# Fitting a nanobody to a mixed hydrophobic and acidic surface

A site that mixes hydrophobic side chains with carboxylates poses a chemical problem: a binder has to cover the former without leaving the latter short of water or hydrogen-bond partners. The target here, an EfeO-type cupredoxin-like domain-containing protein from an Actinomycetota bacterium, presented such a site. All structures and changes in binding described below came from computation, not experiment.

Target sequence: MSKLMGITIYMDINITDKGFQPNNIVIEPSEHVIWHNNDNRPHTVSASDGHSFDSAEIAPGTSFELDLRQKGIYGYYDRLNPELQGELSIENIPATD

Starting nanobody: QVQLVESGGGLVQAGGSLRLSCAASGSTSGLNYMGWYRQAPGKQRDFLAVIGRYGGKSYADSVKGRFTISRDNAKNTAYLQMNSLKVEDTAVYYCAASRGPDLDDLYWGQGTQVTVSS

Modelled complex:
């Protein structure tokens, strides 16, 4: 039996000139999100509530990783291109057996 | 009770591709994580890939770029697409599943043989 201690599961999001892809995601609290900037311009990932998370500028070819464990629904946007928006939902998966 | 049944194994030439499937049945609504492992003769069972219910993934470095995990939640099925196969990929491939993210208490399939010939 193999143990996977230390494995982090990532939801990968692409940032392009068309925005966040996917732009509406759900994760469990233990999962991380990585935004990859595959555009030639800088971008940000900034929570619409003004406080839950706010990246620095994400340079072309670089990434921003978020470890946000609190359940909730978080709208976010790109401060440098405010029309680019997304939504992150953090929820427990129901336990059923 | 959860049952995992692998399929899609077999003999393939080096450089080829193979797609494995793992169908889960039983009490599957809480199986948030499904993954793949392999074990070659005389070696430990090695982690390959895992996928969560919402599509989050992780891969072992040794297969990143060549193998792709996916799942179909409606069918309770996970898949492993294996490209650019090498003789050293020869192993018994096991599906695993877990309710929780710590992956400590895994359900296991019986395994499917993959043999890569030169």

Residues were numbered sequentially along each chain, not by an antibody scheme. In the starting model, the binder's CDR1 and CDR2 covered target strand residues I9, V26 and I27 and loop residue I93, and hydrogen-bonded to target E28, E31 and E91. The framework and CDR3 met the target's N-terminal segment at K3, L4 and I7. Each variant was built on and compared with the best design so far, called the reference.

## The tyrosines and the CDR3 salt bridge

G30->N + Y33->I, both in CDR1, left computed binding about the same. Binder Y33 had packed against target I9 and E31 and hydrogen-bonded to E28 and E31. Isoleucine kept only the I9 contact, and binder S58 lost its own packing there, while position 30 stayed marginal. The contacts did not explain why these losses cost so little.

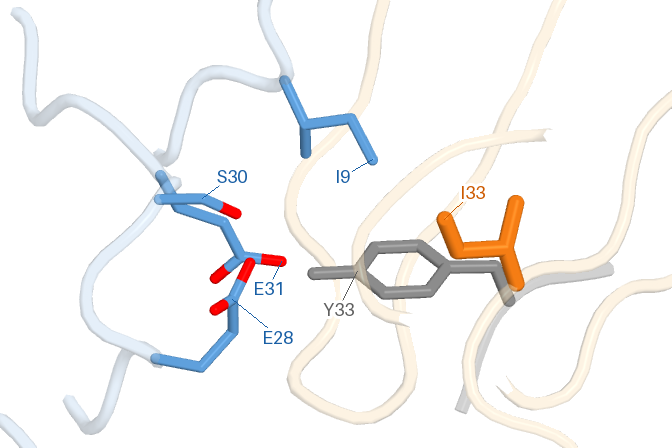
Y33->I beside target I9, E28 and E31, with the old side chain in gray, the new one in orange and target residues in blue. In every panel, a dashed line is a polar contact in that particular model; the text follows the consensus of the predictions, so the two can differ.

With Y54->F in CDR2, the modelled interaction got weaker. Tyrosine had rested on target V26, I27, E91 and I93 and hydrogen-bonded to E91. Phenylalanine reached only V26 and I27, and binder F47 lost contact with target L4. Since the swap removed just a hydroxyl, that group probably helped seat the ring.

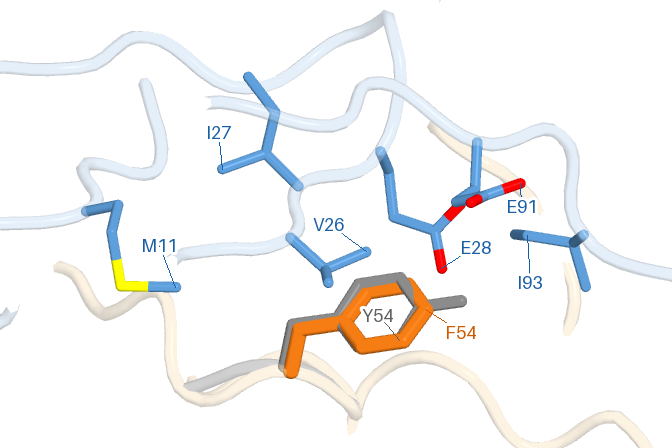
Y54->F among target V26, I27, E91 and I93.

The CDR3 swap D104->W made no appreciable difference to the ranking. Aspartate had formed a salt bridge with target K3, whereas tryptophan only grazed target M1 and S2. That ion pair apparently contributed little, as is common when charges remain well solvated.

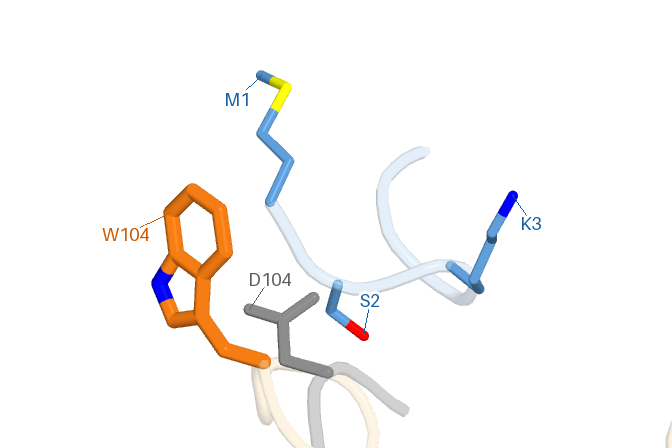
D104->W near target M1, S2 and K3.

Y54->P + R99->D, in CDR2 and CDR3, ranked far worse. Of the tyrosine's partners, proline retained only target I93, which binder N32 no longer packed against. Position 99 went from no lasting contact to brushing target A95. Loss of the aromatic ring was the likelier cause, although this pair did not isolate it.

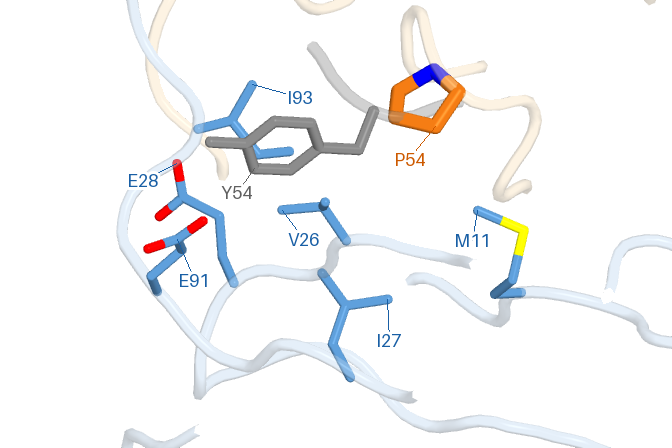
Y54->P with target V26, I27, E91 and I93.

After Y33->R + K57->F, in CDR1 and CDR2, the modelled interaction was about as strong as before. In a shifted pose, arginine still covered target I9 and traded the tyrosine's glutamate contacts for a salt bridge to E28 and hydrogen bonds to S30 and the backbone of L4 and I7. Binder position 57 kept its main-chain bond to target Y10, while binder F47 came away from target L4. The new polar contacts brought no net gain, and the starting design remained the reference.

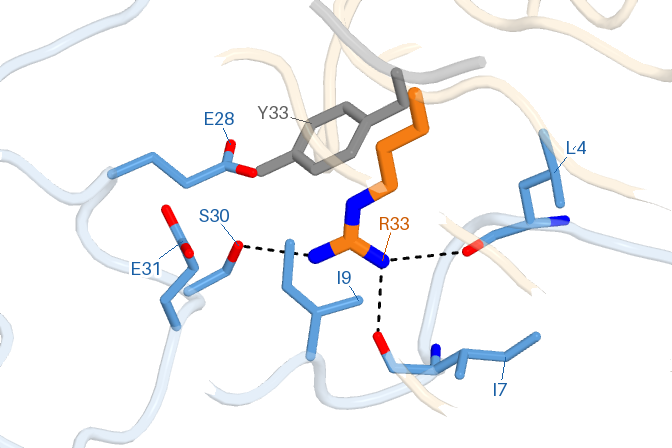
Y33->R amid target L4, I7, I9, E28 and S30.

## The CDR1 rim and the CDR2 backbone pairing

Computed binding went up with S29->F + G30->I in CDR1, and both swaps were carried forward. Phenylalanine only skimmed target T96, as serine had, and isoleucine lost glycine's faint contact with target P94. These contacts did not account for the gain, though an altered loop shape might have. In the new reference, binder Y54 packed against target V26, I27, E28 and I93 and hydrogen-bonded to the N92 backbone, while binder L103 and D104 had no persistent partners.

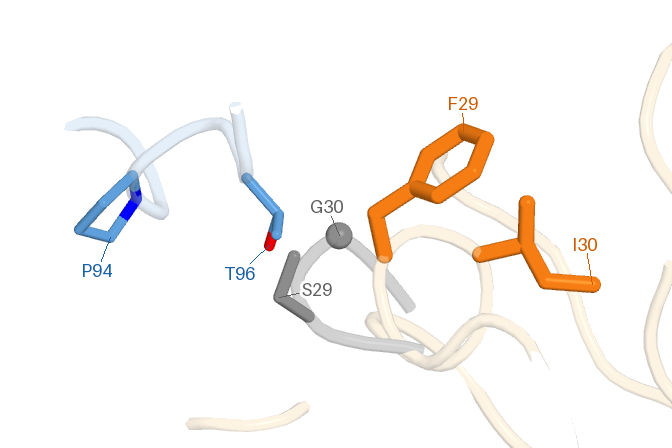
S29->F + G30->I near target P94 and T96.

Y33->A + Y54->I sent computed binding sharply down. The variant could not be placed reliably on the target, so its contacts were unknown. The swaps removed both the ring over target I9 and the ring over target V26 and I27, along with their hydroxyls. Small aliphatic side chains probably could not make up for that combined loss.

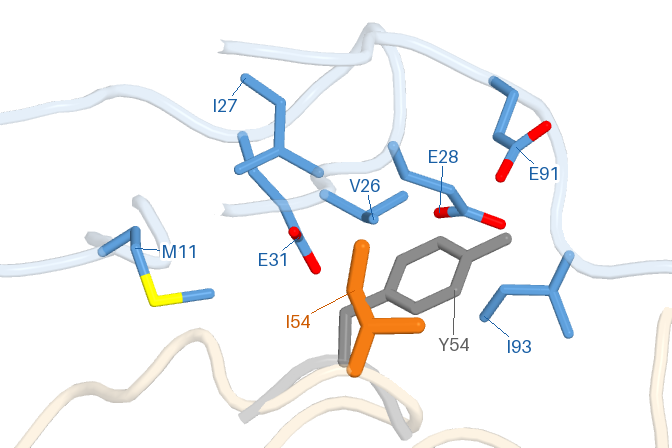
Y54->I, with the variant laid onto the reference pose, near target V26, I27, E28 and I93.

The variant K57->I + D104->I ranked worse. Binder position 57 preserved its backbone hydrogen bond with target Y10, and position 104 had no stable contact before or after, so the contacts offered no explanation. Both swaps replaced a charge with a branched hydrophobic group, which may have affected solvation or loop shape.

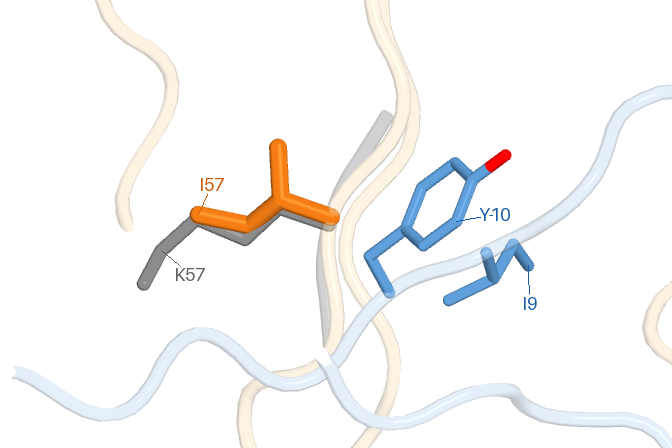
K57->I alongside target I9 and Y10.

Combining N32->D in CDR1 with L103->V in CDR3 left the ranking essentially unchanged, and neither was kept. Aspartate maintained asparagine's packing against target I93 but put a negative charge near target E28. Position 103 stayed disengaged. As the pose shifted, binder V50 reached target L4 and binder R99 formed a salt bridge with target D97, possibly offsetting the repulsion.

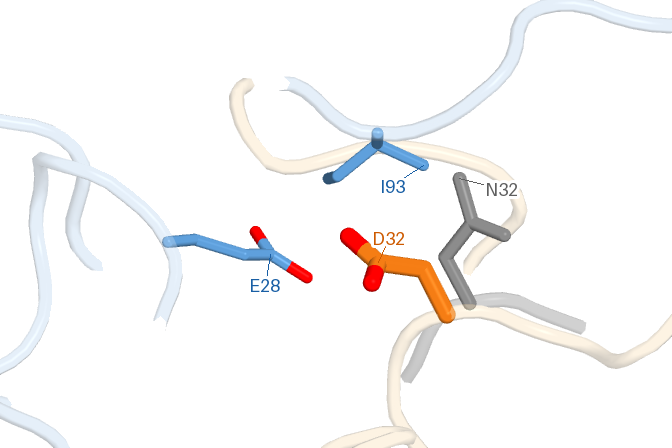
N32->D beside target E28 and I93.

The modelled interaction became much weaker with the CDR2 swaps G56->K + K57->S. Binder G56 had lain lightly against target I9, Y10 and M11, next to the backbone bond between binder K57 and target Y10. No dependable arrangement emerged for the variant. Glycine fits tight spaces and adopts unusual backbone angles, and lysine may have failed on either count, though serine could also have contributed.

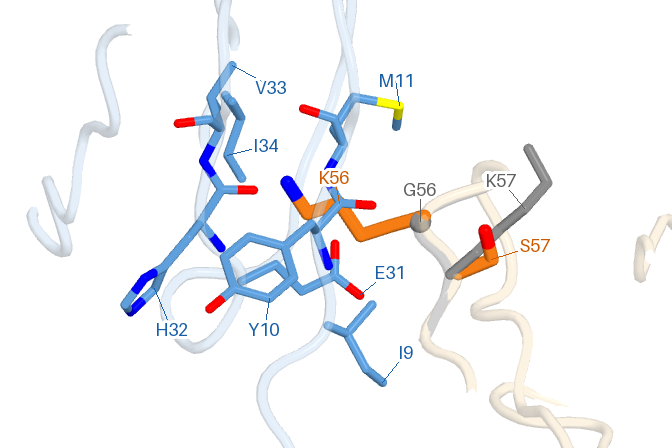
G56->K + K57->S, superimposed on the reference pose, by target I9, Y10 and M11.

F29->M + G56->L, in CDR1 and CDR2, ranked far worse. Binder F29 had only grazed target T96, and G56 had skirted target I9 through M11; the variant's placement was too uncertain to assign new contacts. With both a charged and a hydrophobic replacement faring badly, position 56 seemed to need glycine's size or flexibility, although it was never changed alone.

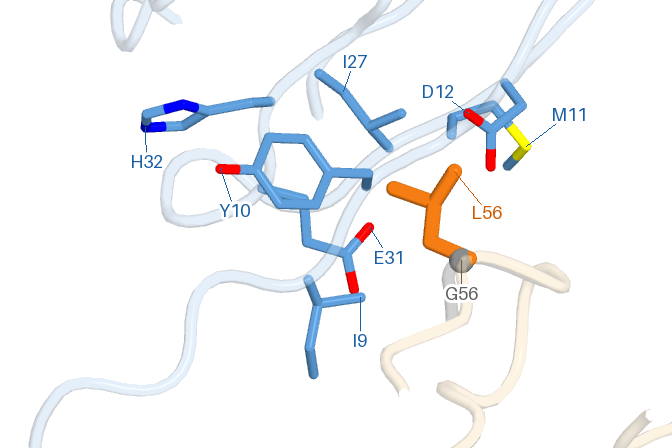
G56->L, overlaid on the reference pose, next to target I9, Y10, M11 and D12.

## CDR3 and the target's N-terminal segment

For K57->Y + L103->D, computed binding went down. In CDR2, tyrosine kept the backbone bond to target Y10 and added packing and a hydrogen bond with target D12. In CDR3, aspartate brushed target M1 and S2, where leucine had held no steady partner. Binder Y33 also gained packing against target E31. The decline could not be read from these contacts, which had only grown.

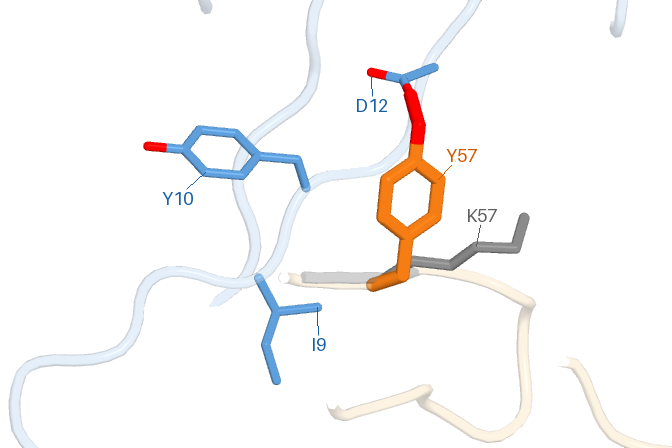
K57->Y with target I9, Y10 and D12.

D102->M + D104->P, both in CDR3, weakened the modelled interaction. Position 102 lost a glancing contact with target L4, and position 104 remained unengaged. Elsewhere, binder Y54 stopped packing against target I93. Proline restricts the backbone, so a reshaped CDR3 might have altered how the nanobody sat, but the two swaps were not separated.

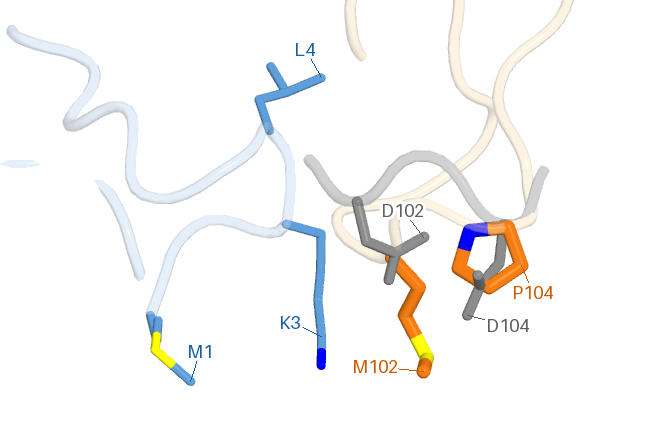
D102->M + D104->P near target M1, K3 and L4.

The single swap L103->Q ranked better and became part of the reference. Neither leucine nor glutamine held a lasting contact from this CDR3 position, although binder V50 now packed against target L4. The benefit was therefore probably indirect. A neutral polar side chain may have suited the loop, since valine and aspartate, each with another swap, had brought no gain.

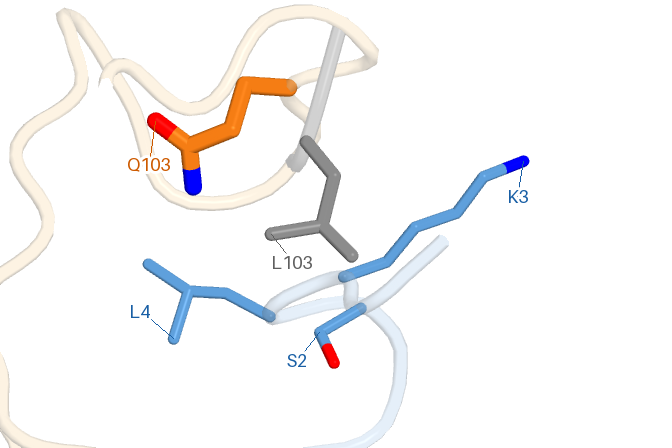
L103->Q with target S2, K3 and L4.

## CDR2 over the hydrophobic strand residues

With N32->R + V50->R, in CDR1 and CDR2, computed binding fell steeply. Binder R32 exchanged packing against target I93 for a hydrogen bond to its backbone and a salt bridge with target E28. Binder R50 kept valine's contact with target I9 but lost L4. The pose moved, costing binder Y33 its packing against target E28 and binder Y54 its bond to target N92. A long, charged side chain on a hydrophobic patch was a plausible cause, though either arginine could have displaced the tyrosines.

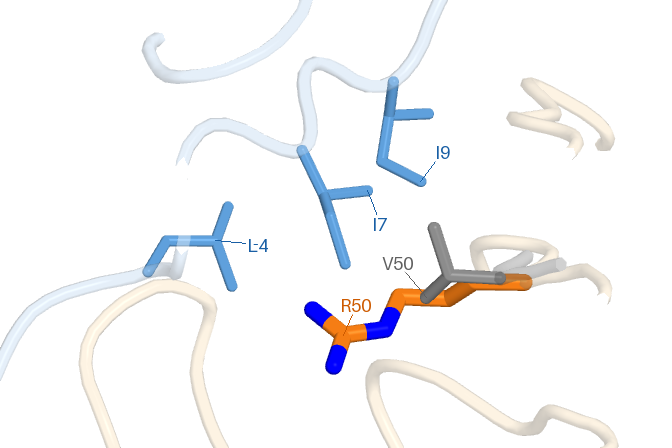
V50->R facing target L4, I7 and I9.

Y54->P, this time alone, made the modelled interaction far weaker. Proline touched target I93 but gave up V26, I27, E28 and the hydrogen bond to the N92 backbone. Binder Y33 also lost its packing against target E28, as did binder R53 against target I93. This CDR2 swap was thus enough for a large loss, probably because it both removed a broad ring and constrained the loop.

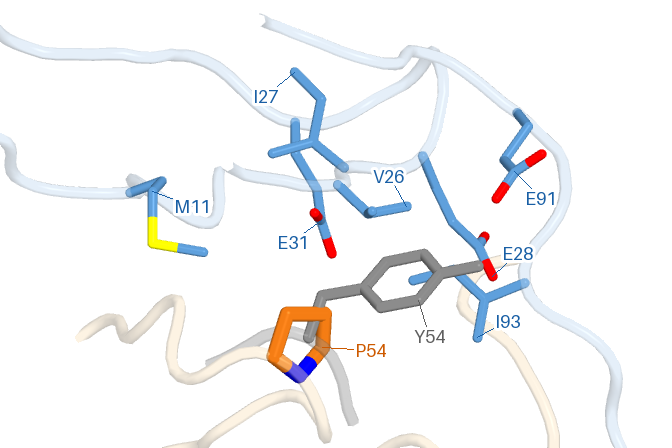
Y54->P among target V26, I27, E28 and I93.

Y54->F + L106->F, in CDR2 and CDR3, ranked worse. Binder F54 held target V26 and I27 but lost E28, I93 and the bond to N92. Binder F106 packed against target K3, which leucine had merely brushed; binder W108 joined it there, Y37 bonded to the K3 backbone, and Y33 reached target L4. Given the earlier result for Y54->F alone, the missing hydroxyl probably outweighed these additions.

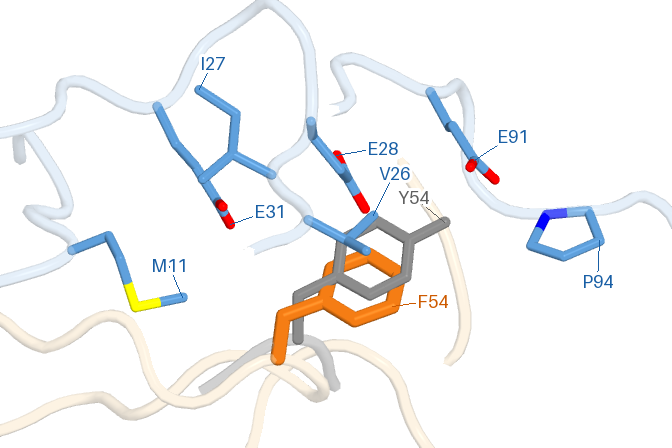
Y54->F beside target V26, I27, E28 and E91.

## What the target wanted from a binder

The best design overall carried S29->F + G30->I + L103->Q. It ranked better than the starting nanobody, and its interface was predicted with moderate confidence. In that model, binder T28 and the backbone of F29 hydrogen-bonded to target D97.

Final sequence: QVQLVESGGGLVQAGGSLRLSCAASGSTFILNYMGWYRQAPGKQRDFLAVIGRYGGKSYADSVKGRFTISRDNAKNTAYLQMNSLKVEDTAVYYCAASRGPDQDDLYWGQGTQVTVSS

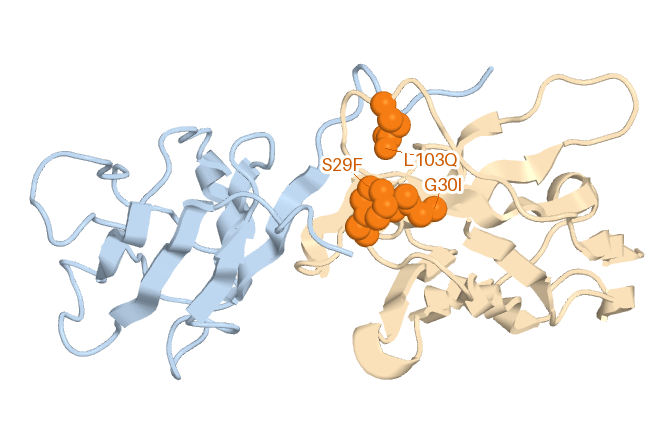
The whole final complex, with the target in pale blue, the binder in pale orange and the side chains that differ from the start as orange spheres.

The predictions most clearly favored tyrosine at binder position 54, its ring covering target V26, I27 and I93 and its hydroxyl available to a polar partner. They also appeared to favor glycine at 56 and a compact hydrophobic residue at 50, over target L4 and I9, although both inferences rested on paired swaps. Binder Y33 served target I9, E28 and E31, yet isoleucine and arginine, which also covered I9, were tolerated in pairs. Position 57 bonded to target Y10 through its backbone, and no variant replacing its lysine ranked better. Binder N32 and R53 against target I93, F47 against I7, and S58 against T8 and I9 completed the central interface.

The computed gains came at the margins, from F29 with I30 and from glutamine at 103, with no clear explanation in their side-chain contacts. The predictions argued against phenylalanine or proline at 54, bulky residues at 56, and arginines at 32 and 50 together. Overall, they favored preserving the fit of CDR2 over adding salt bridges or extra contacts with the target's N-terminus.